# A nanobody against Leuconostoc phosphate acetyltransferase

The surface covered by this nanobody consisted of several β-strands and a short loop of phosphate acetyltransferase from Leuconostoc. The strands displayed a mixture of charged, aromatic and aliphatic side chains, and the loop carried an aspartate, a methionine and an alanine. All structures and outcomes described here were computed, and none was measured.

Target sequence: MTKKELFNLMTTYNSRSASLKFYDMADRYILTIGDHHFDLNDHTAENLIVDLKDNTFATITDHNGHKSAKITK

Starting nanobody: QVQLQESGGGLVQAGGSLRLSCAASGRTDSILEMGWFRQAPGKEREFVAAILWLVDYTNYADSVKGRFTISRDNAKNTVYLQMNSLKPEDTAVYYCAAPVEDPGGKYTYYWGQGTQVTVSS

Modelled complex:
């Protein structure tokens, strides 16, 4: 997923924020936009994190070798 | 400051069934996922099953797939583990677990005290 695709989803669901989080026990990435949740495979989630890196609207956090992102537009 | 309490363990014959419950209290609004681990004598604690709180996503250890089912009741802050077709190798103390994200972005695991499951041949 690209940051452009993310912003399009945020506009679609009328949300100014989103989060991408790795859930340890469920062993998956979930992208949350408002009340909407999207299961992302590792490749899609990791590509989004790389695309978000070094942008002022995104905060990247490391959790035991997995990264999470919080996006505020 | 999440407290977890397991119940439903006991003695059952091979091929039998048990249903475990785990009730959460305290800061339950911080719970995003819950699950079960087990520990047999002389072995390390191993993952069994997990469920996300707001979405119907589950994960199972290969050894229990098709036999165990995790479910939740959000109104009761409770998760359940339905264990069917039990085998002697399922004998263990079963622990409920909930990772909670701290303000610094680190995960803290909260654990119950455990409930003994014994499967006799």
């Amino acid at each position: 997923m690209t940051k452009k695709e993310l912003f399009n989803l945020m506009t679609t669901y009328n949300s100014r924020s989103a989060s991408l989080k790795f859930y340890d026990m469920a062993d998956r990435y979930i992208l949350t936009i408002g009340d909407h949740h999207f299961d992302l495979n590792d490749h899609t989630a990791e590509n989004l994190i790389v695309d978000l890196k070094d942008n002022t609207f995104a905060t990247i956090t490391d959790h035991n070798g997995h990264k999470s992102a919080k996006i505020t537009k | 400051q999440v407290q977890l309490q397991e119940s439903g363990g006991g003695l059952v014959q091979a091929g039998g069934s048990l249903r475990l419950s785990c009730a959460a209290s305290g800061r339950t609004d911080s719970i995003l996922e819950m699950g079960w681990f087990r520990q047999a004598p002389g072995k390390e604690r191993e993952f069994v099953a997990a469920i996300l709180w707001l979405v119907d996503y589950t994960n199972y250890a290969d050894s229990v797939k098709g036999r165990f089912t995790i479910s939740r009741d959000n109104a009761k802050n409770t998760v359940y583990l339905q264990m069917n077709s039990l085998k002697p190798e399922d004998t263990a103390v079963y622990y409920c677990a909930a990772p909670v994200e701290d303000p610094g972005g680190k995960y803290t695991y909260y654990w119950g005290q455990g409930t003994q499951v014994t499967v006799s041949s």

Numbering runs sequentially along each chain, without an antibody scheme, and residues belong to the binder unless marked as the target's. Each variant was built from, and compared with, the best design so far, called the reference.

## CDR2 and the target strands

The first variant combined L52I and L54I in CDR2. Leu52 lay against target Tyr23, Ala26 and Ile30, while Leu54 had no lasting contact. The variant was predicted to bind better and became the reference. Ile52 added target Arg28 to its partners, and Ile54 reached target His37. The β-branched side chains probably fitted the strands more closely, though neither could be credited alone.

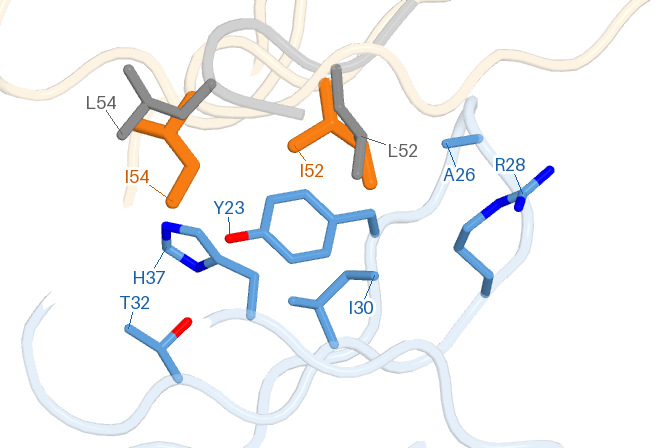
L52I and L54I near target Tyr23, Arg28, Ile30 and His37, with old side chains gray, new ones orange and target residues blue. The close-ups each come from a single predicted structure, whose polar contacts are dashed; the discussion ignores those that don't recur across predictions.

Next came A50F and Y57D. Ala50 touched target Met25, and Tyr57 lay across target Arg28, Ile30 and Asp39. This pair was predicted to bind worse. Phe50 added target Ala26 and Asp57 formed a salt bridge with target Arg28, but Phe47 lost target Met25, and Ile52 and Thr58 both lost target Arg28. Crowding by the phenyl ring, or an acid placed near target Asp39, may have been responsible.

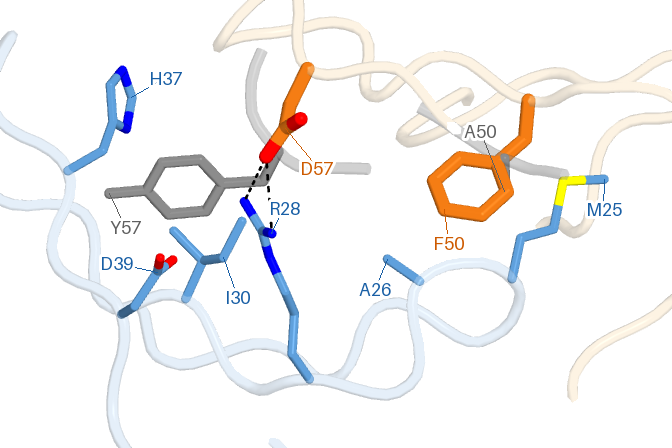
Y57D and A50F with target Met25, Ala26, Arg28 and Asp39.

## CDR3 near target His63, with positions in CDR1 and CDR2

G105A added a methyl group to a CDR3 glycine that only grazed target Thr61 and His63. Predicted binding was about the same, and the reference stood. Ala105 rested on target Thr61 and made a backbone hydrogen bond to target His63, contacts that apparently added little.

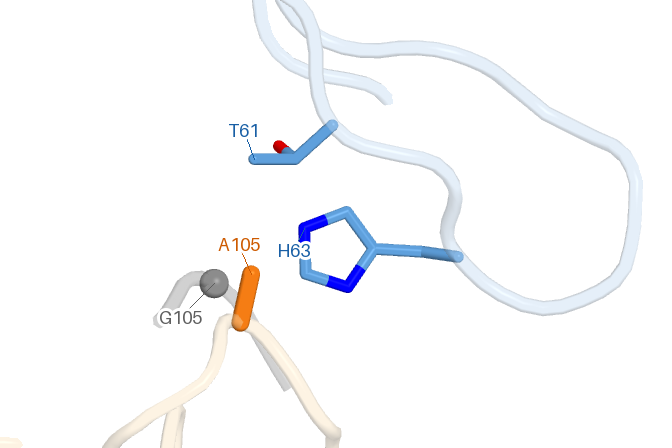
G105A beside target Thr61 and His63.

L32W was paired with Y107S. Leu32, in CDR1, touched target Tyr23. Tyr107 lay against target Asp24 and His63, hydrogen bonding to that histidine and to the backbone of target Phe22. The variant was predicted to bind more weakly. Trp32 gained target Lys21, but Ser107 exchanged all the tyrosine's contacts for a hydrogen bond to target Asn64. Serine may have been too short, or tryptophan too bulky.

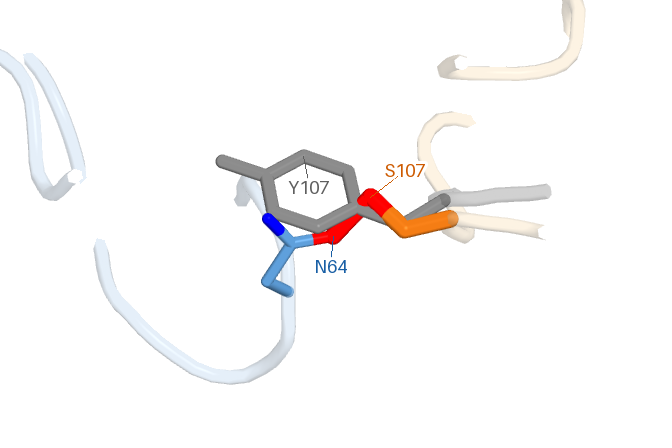
Y107S and target Asn64, with the old binder laid onto the new pose.

T58Y and G105K replaced a threonine whose backbone bonded to target Arg28 and the glycine near target Thr61 and His63. Predicted binding was essentially unchanged, so neither was kept. Tyr58 preserved the backbone bond, and the Lys105 backbone bonded to target His63. Contact through the main chain probably made these side chains unimportant.

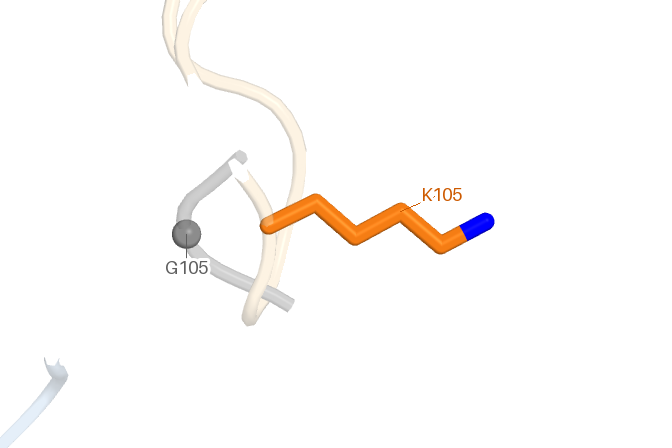
G105K, with the old binder laid onto the new pose.

I52G and Y107R removed the side chain covering target Tyr23, Ala26, Arg28 and Ile30, and replaced the tyrosine beside target Phe22, Asp24 and His63. The combination was predicted to bind worse. Arg107 formed a salt bridge with target Asp24 and hydrogen bonds to target Phe22 and Ser68. Gly52, however, held no stable contact, and its neighbors shifted, Ile54 losing target His37 and Tyr57 losing target Asp39. The gap in CDR2 was the likelier cause.

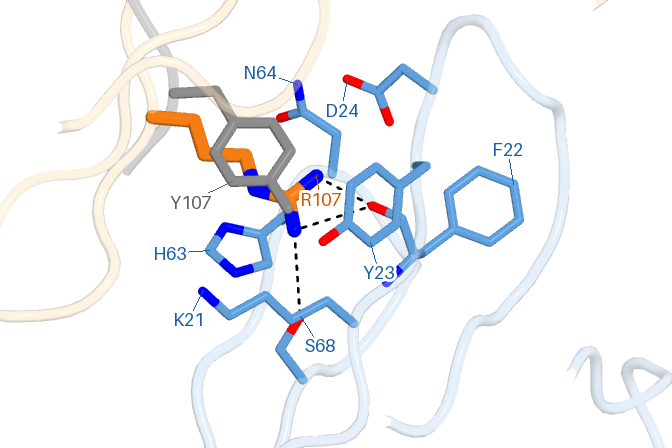
Y107R among target Phe22, Asp24, His63 and Ser68.

## Around the target's Asp24 to Ala26 loop

A50F was then combined with Y109E. Both original residues touched target Met25, and Tyr109 also hydrogen bonded to target Asp24. This variant was predicted to bind far worse. It could not be placed reliably on the target, so no contacts were available to explain the result. Phe50 might have crowded the loop, and Glu109 might have repelled target Asp24.

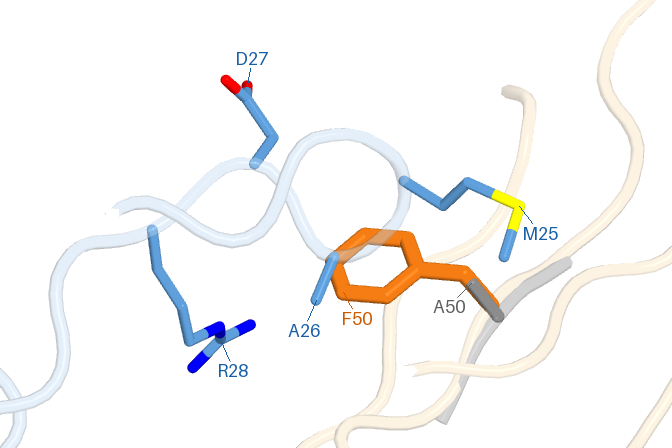
A50F near target Met25 and Ala26, with the variant laid onto the earlier design's pose.

Y107Q alone replaced the tyrosine that contacted target Phe22, Asp24 and His63. It was predicted to bind about as well as the reference, which was retained. Gln107 merely brushed those residues, while Leu32 picked up target Lys21. The aromatic ring thus seemed dispensable despite its contacts.

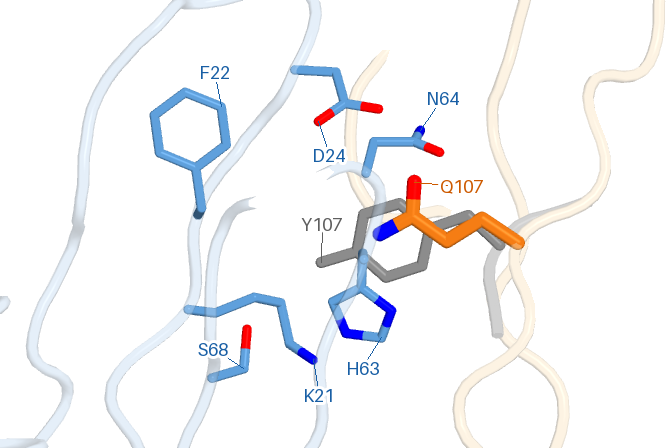
Y107Q with target Phe22, Asp24 and His63.

E33V came with I52F. Glu33 lay against target Tyr23 and Met25 and hydrogen bonded to the backbone of target Asp24, Met25 and Ala26, while Ile52 covered target Tyr23, Ala26, Arg28 and Ile30. Predicted binding hardly differed, and the reference stayed. Val33 made only glancing contact, and Phe52 kept the isoleucine's partners. Ala50 gained target Ala26 and Val55 gained target Phe38, whereas Tyr57 lost target Ile30 and Thr58 lost target Arg28. New packing may have offset the missing hydrogen bonds.

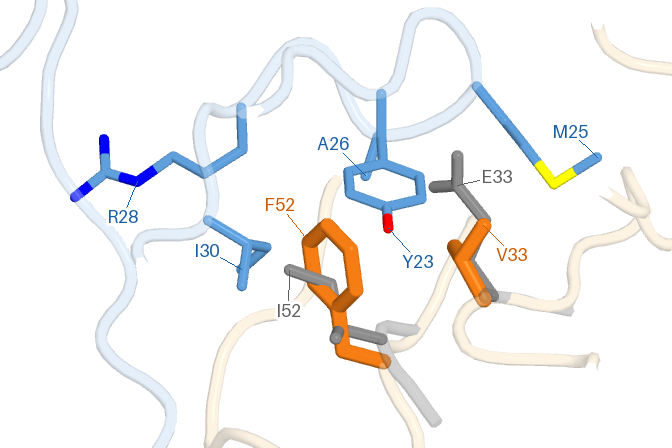
I52F and E33V near target Tyr23, Met25 and Ile30, with the old binder laid onto the new pose.

E33R reversed the charge of the same glutamate, which bonded to the target loop's backbone. The variant was predicted to bind far more weakly, and no dependable model of the complex emerged. A carboxylate accepts hydrogen bonds from backbone NH groups. Arginine's side chain cannot, and unlike valine it was probably too large for the space.

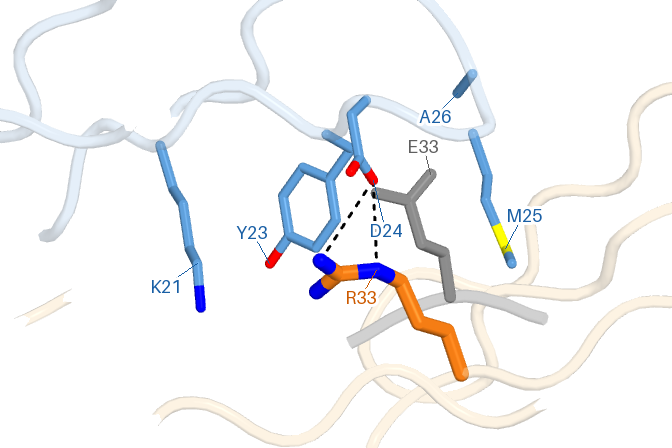
E33R beside target Tyr23, Asp24, Met25 and Ala26.

M34V was paired with Y107R. Met34 scarcely reached target Met25, and Tyr107 contacted target Phe22, Asp24 and His63. The variant was predicted to bind more tightly, and both substitutions entered the reference. Val34 remained marginal, while Arg107 kept the hydrogen bonds to target Phe22 and His63 and added a salt bridge with target Asp24. That charge pair was the likely benefit, although an effect of Val34 could not be excluded.

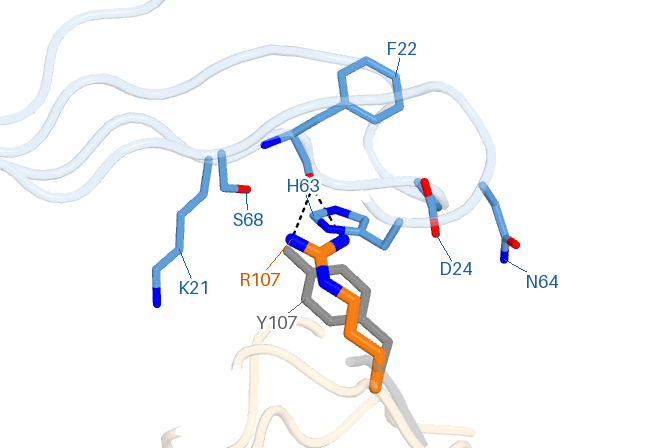
Y107R with target Phe22, Asp24 and His63.

## Between target Arg28 and Asp39

Y57R replaced the tyrosine lying over target Arg28, Ile30 and Asp39. It was predicted to bind better and was carried forward. Arg57 gave up target Ile30 but formed a salt bridge with target Asp39, while still lying against target Arg28. Attraction to the acid apparently outweighed repulsion from the nearby positive charge, consistent with the weaker prediction for the variant carrying Asp57.

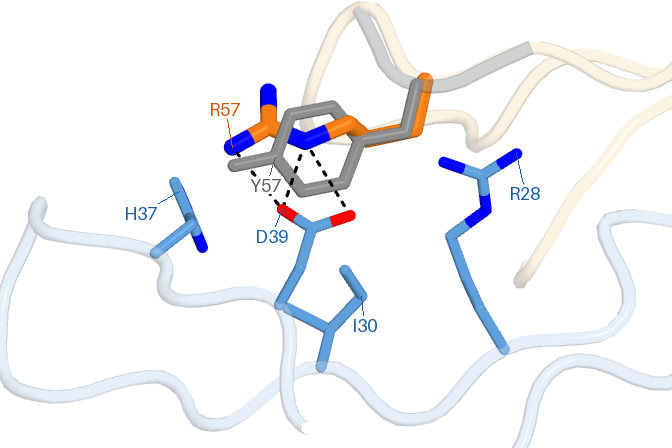
Y57R among target Arg28, Ile30, His37 and Asp39.

## Around target Tyr23 and its neighbors

L32G and R107Q replaced the leucine on target Tyr23 and the arginine engaging target Phe22, Asp24 and His63. Together they were predicted to bind worse. Gly32 hardly reached target Tyr23, and Gln107 retained only target His63. Both the lost packing and the lost salt bridge could have contributed.

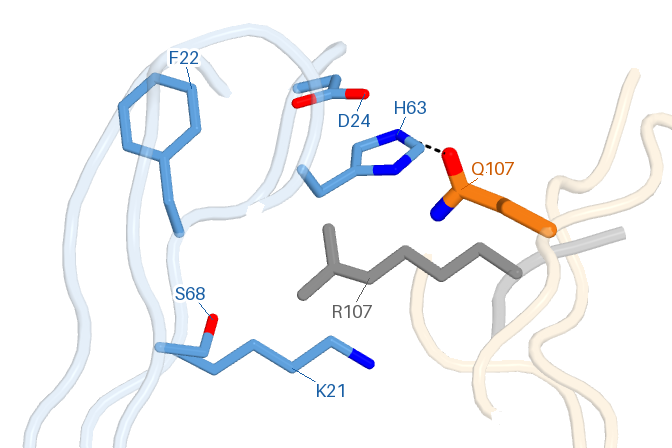
R107Q near target Phe22, Asp24 and His63.

L32G was also tried with G104R. Leu32 rested on target Tyr23, and Gly104 skimmed target Thr61. Weaker binding was again predicted. Gly32 only brushed target Lys21 and Tyr23, Arg104 gained no firm contact, and Glu33 now sat near the like charge of target Asp24. Losing the leucine, and perhaps loosening CDR1, was a plausible shared cause, although L32G was never tested alone.

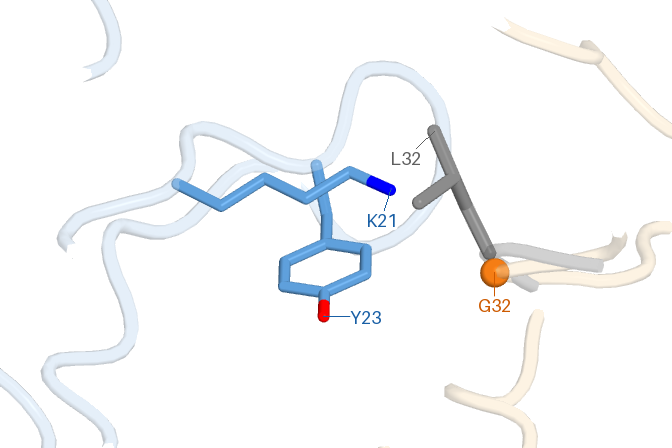
L32G with target Lys21 and Tyr23.

E33F and R107S replaced the glutamate bonded to the target loop's backbone and the arginine paired with target Asp24. The variant was predicted to bind far worse. With no trustworthy placement, its contacts were unknown. A rigid ring probably fitted poorly against the loop, and serine could not supply the salt bridge.

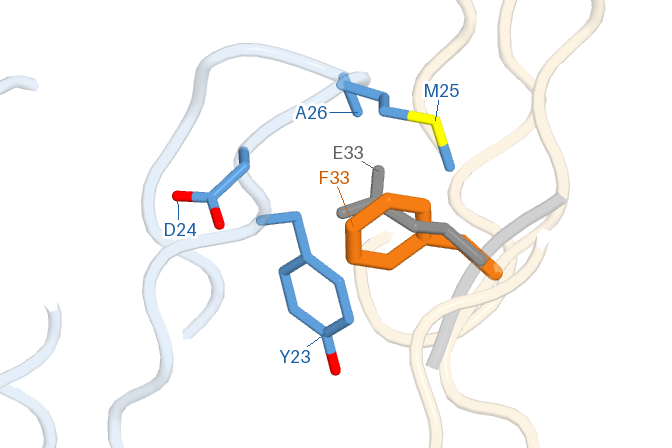
E33F near target Tyr23, Asp24 and Met25, with the variant laid onto the earlier design's pose.

I52W enlarged the residue seated on target Tyr23, Ala26, Arg28 and Ile30. It was predicted to bind far more weakly. Trp52 kept only target Tyr23 and Ile30, and Arg57 no longer lay against target Arg28. The indole was probably too large for a site that had accepted phenylalanine alongside E33V.

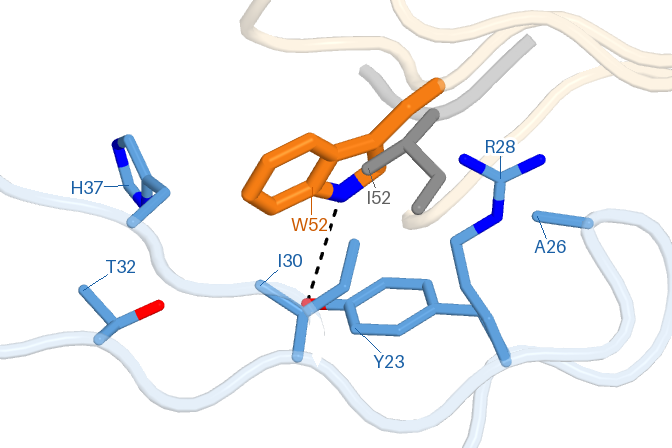
I52W among target Tyr23, Ala26, Arg28 and Ile30.

## The whole interface

The best design carried M34V, L52I, L54I, Y57R and Y107R. It was predicted to bind far better than the starting nanobody, and its interface was modelled with confidence.

Final nanobody: QVQLQESGGGLVQAGGSLRLSCAASGRTDSILEVGWFRQAPGKEREFVAAIIWIVDRTNYADSVKGRFTISRDNAKNTVYLQMNSLKPEDTAVYYCAAPVEDPGGKRTYYWGQGTQVTVSS

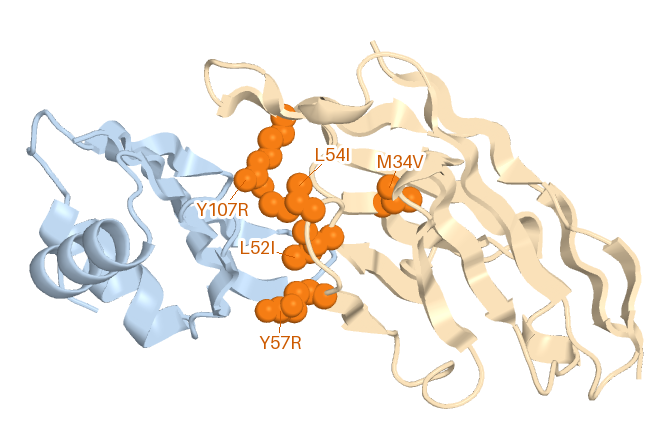
The final complex, with the target pale blue, the binder pale orange and side chains that differ from the start as orange spheres.

In this model, Phe37, Phe47, Ala50 and Pro99 surrounded target Met25, while Glu33 and Asn59 hydrogen bonded to the target loop's backbone. Glu101 paired with target Lys21, and Tyr109 bonded to target Asp24.

Around that core, the predictions favored medium-sized aliphatic side chains on the strands: leucine at 32 on target Tyr23, isoleucine at 52 between target Tyr23 and Ile30, and isoleucine at 54 on target His37. They also favored arginines facing the target's acids, at 57 for target Asp39 and probably at 107 for target Asp24. The side chains tried at 58 and 105 made little difference.

The predictions most clearly disfavored arginine at 33 and tryptophan at 52. On the weaker evidence of paired substitutions, they also argued against phenylalanine at 33 or 50, glycine at 32 or 52, serine at 107, and acids at 57 or 109, where the target already presented a negative charge.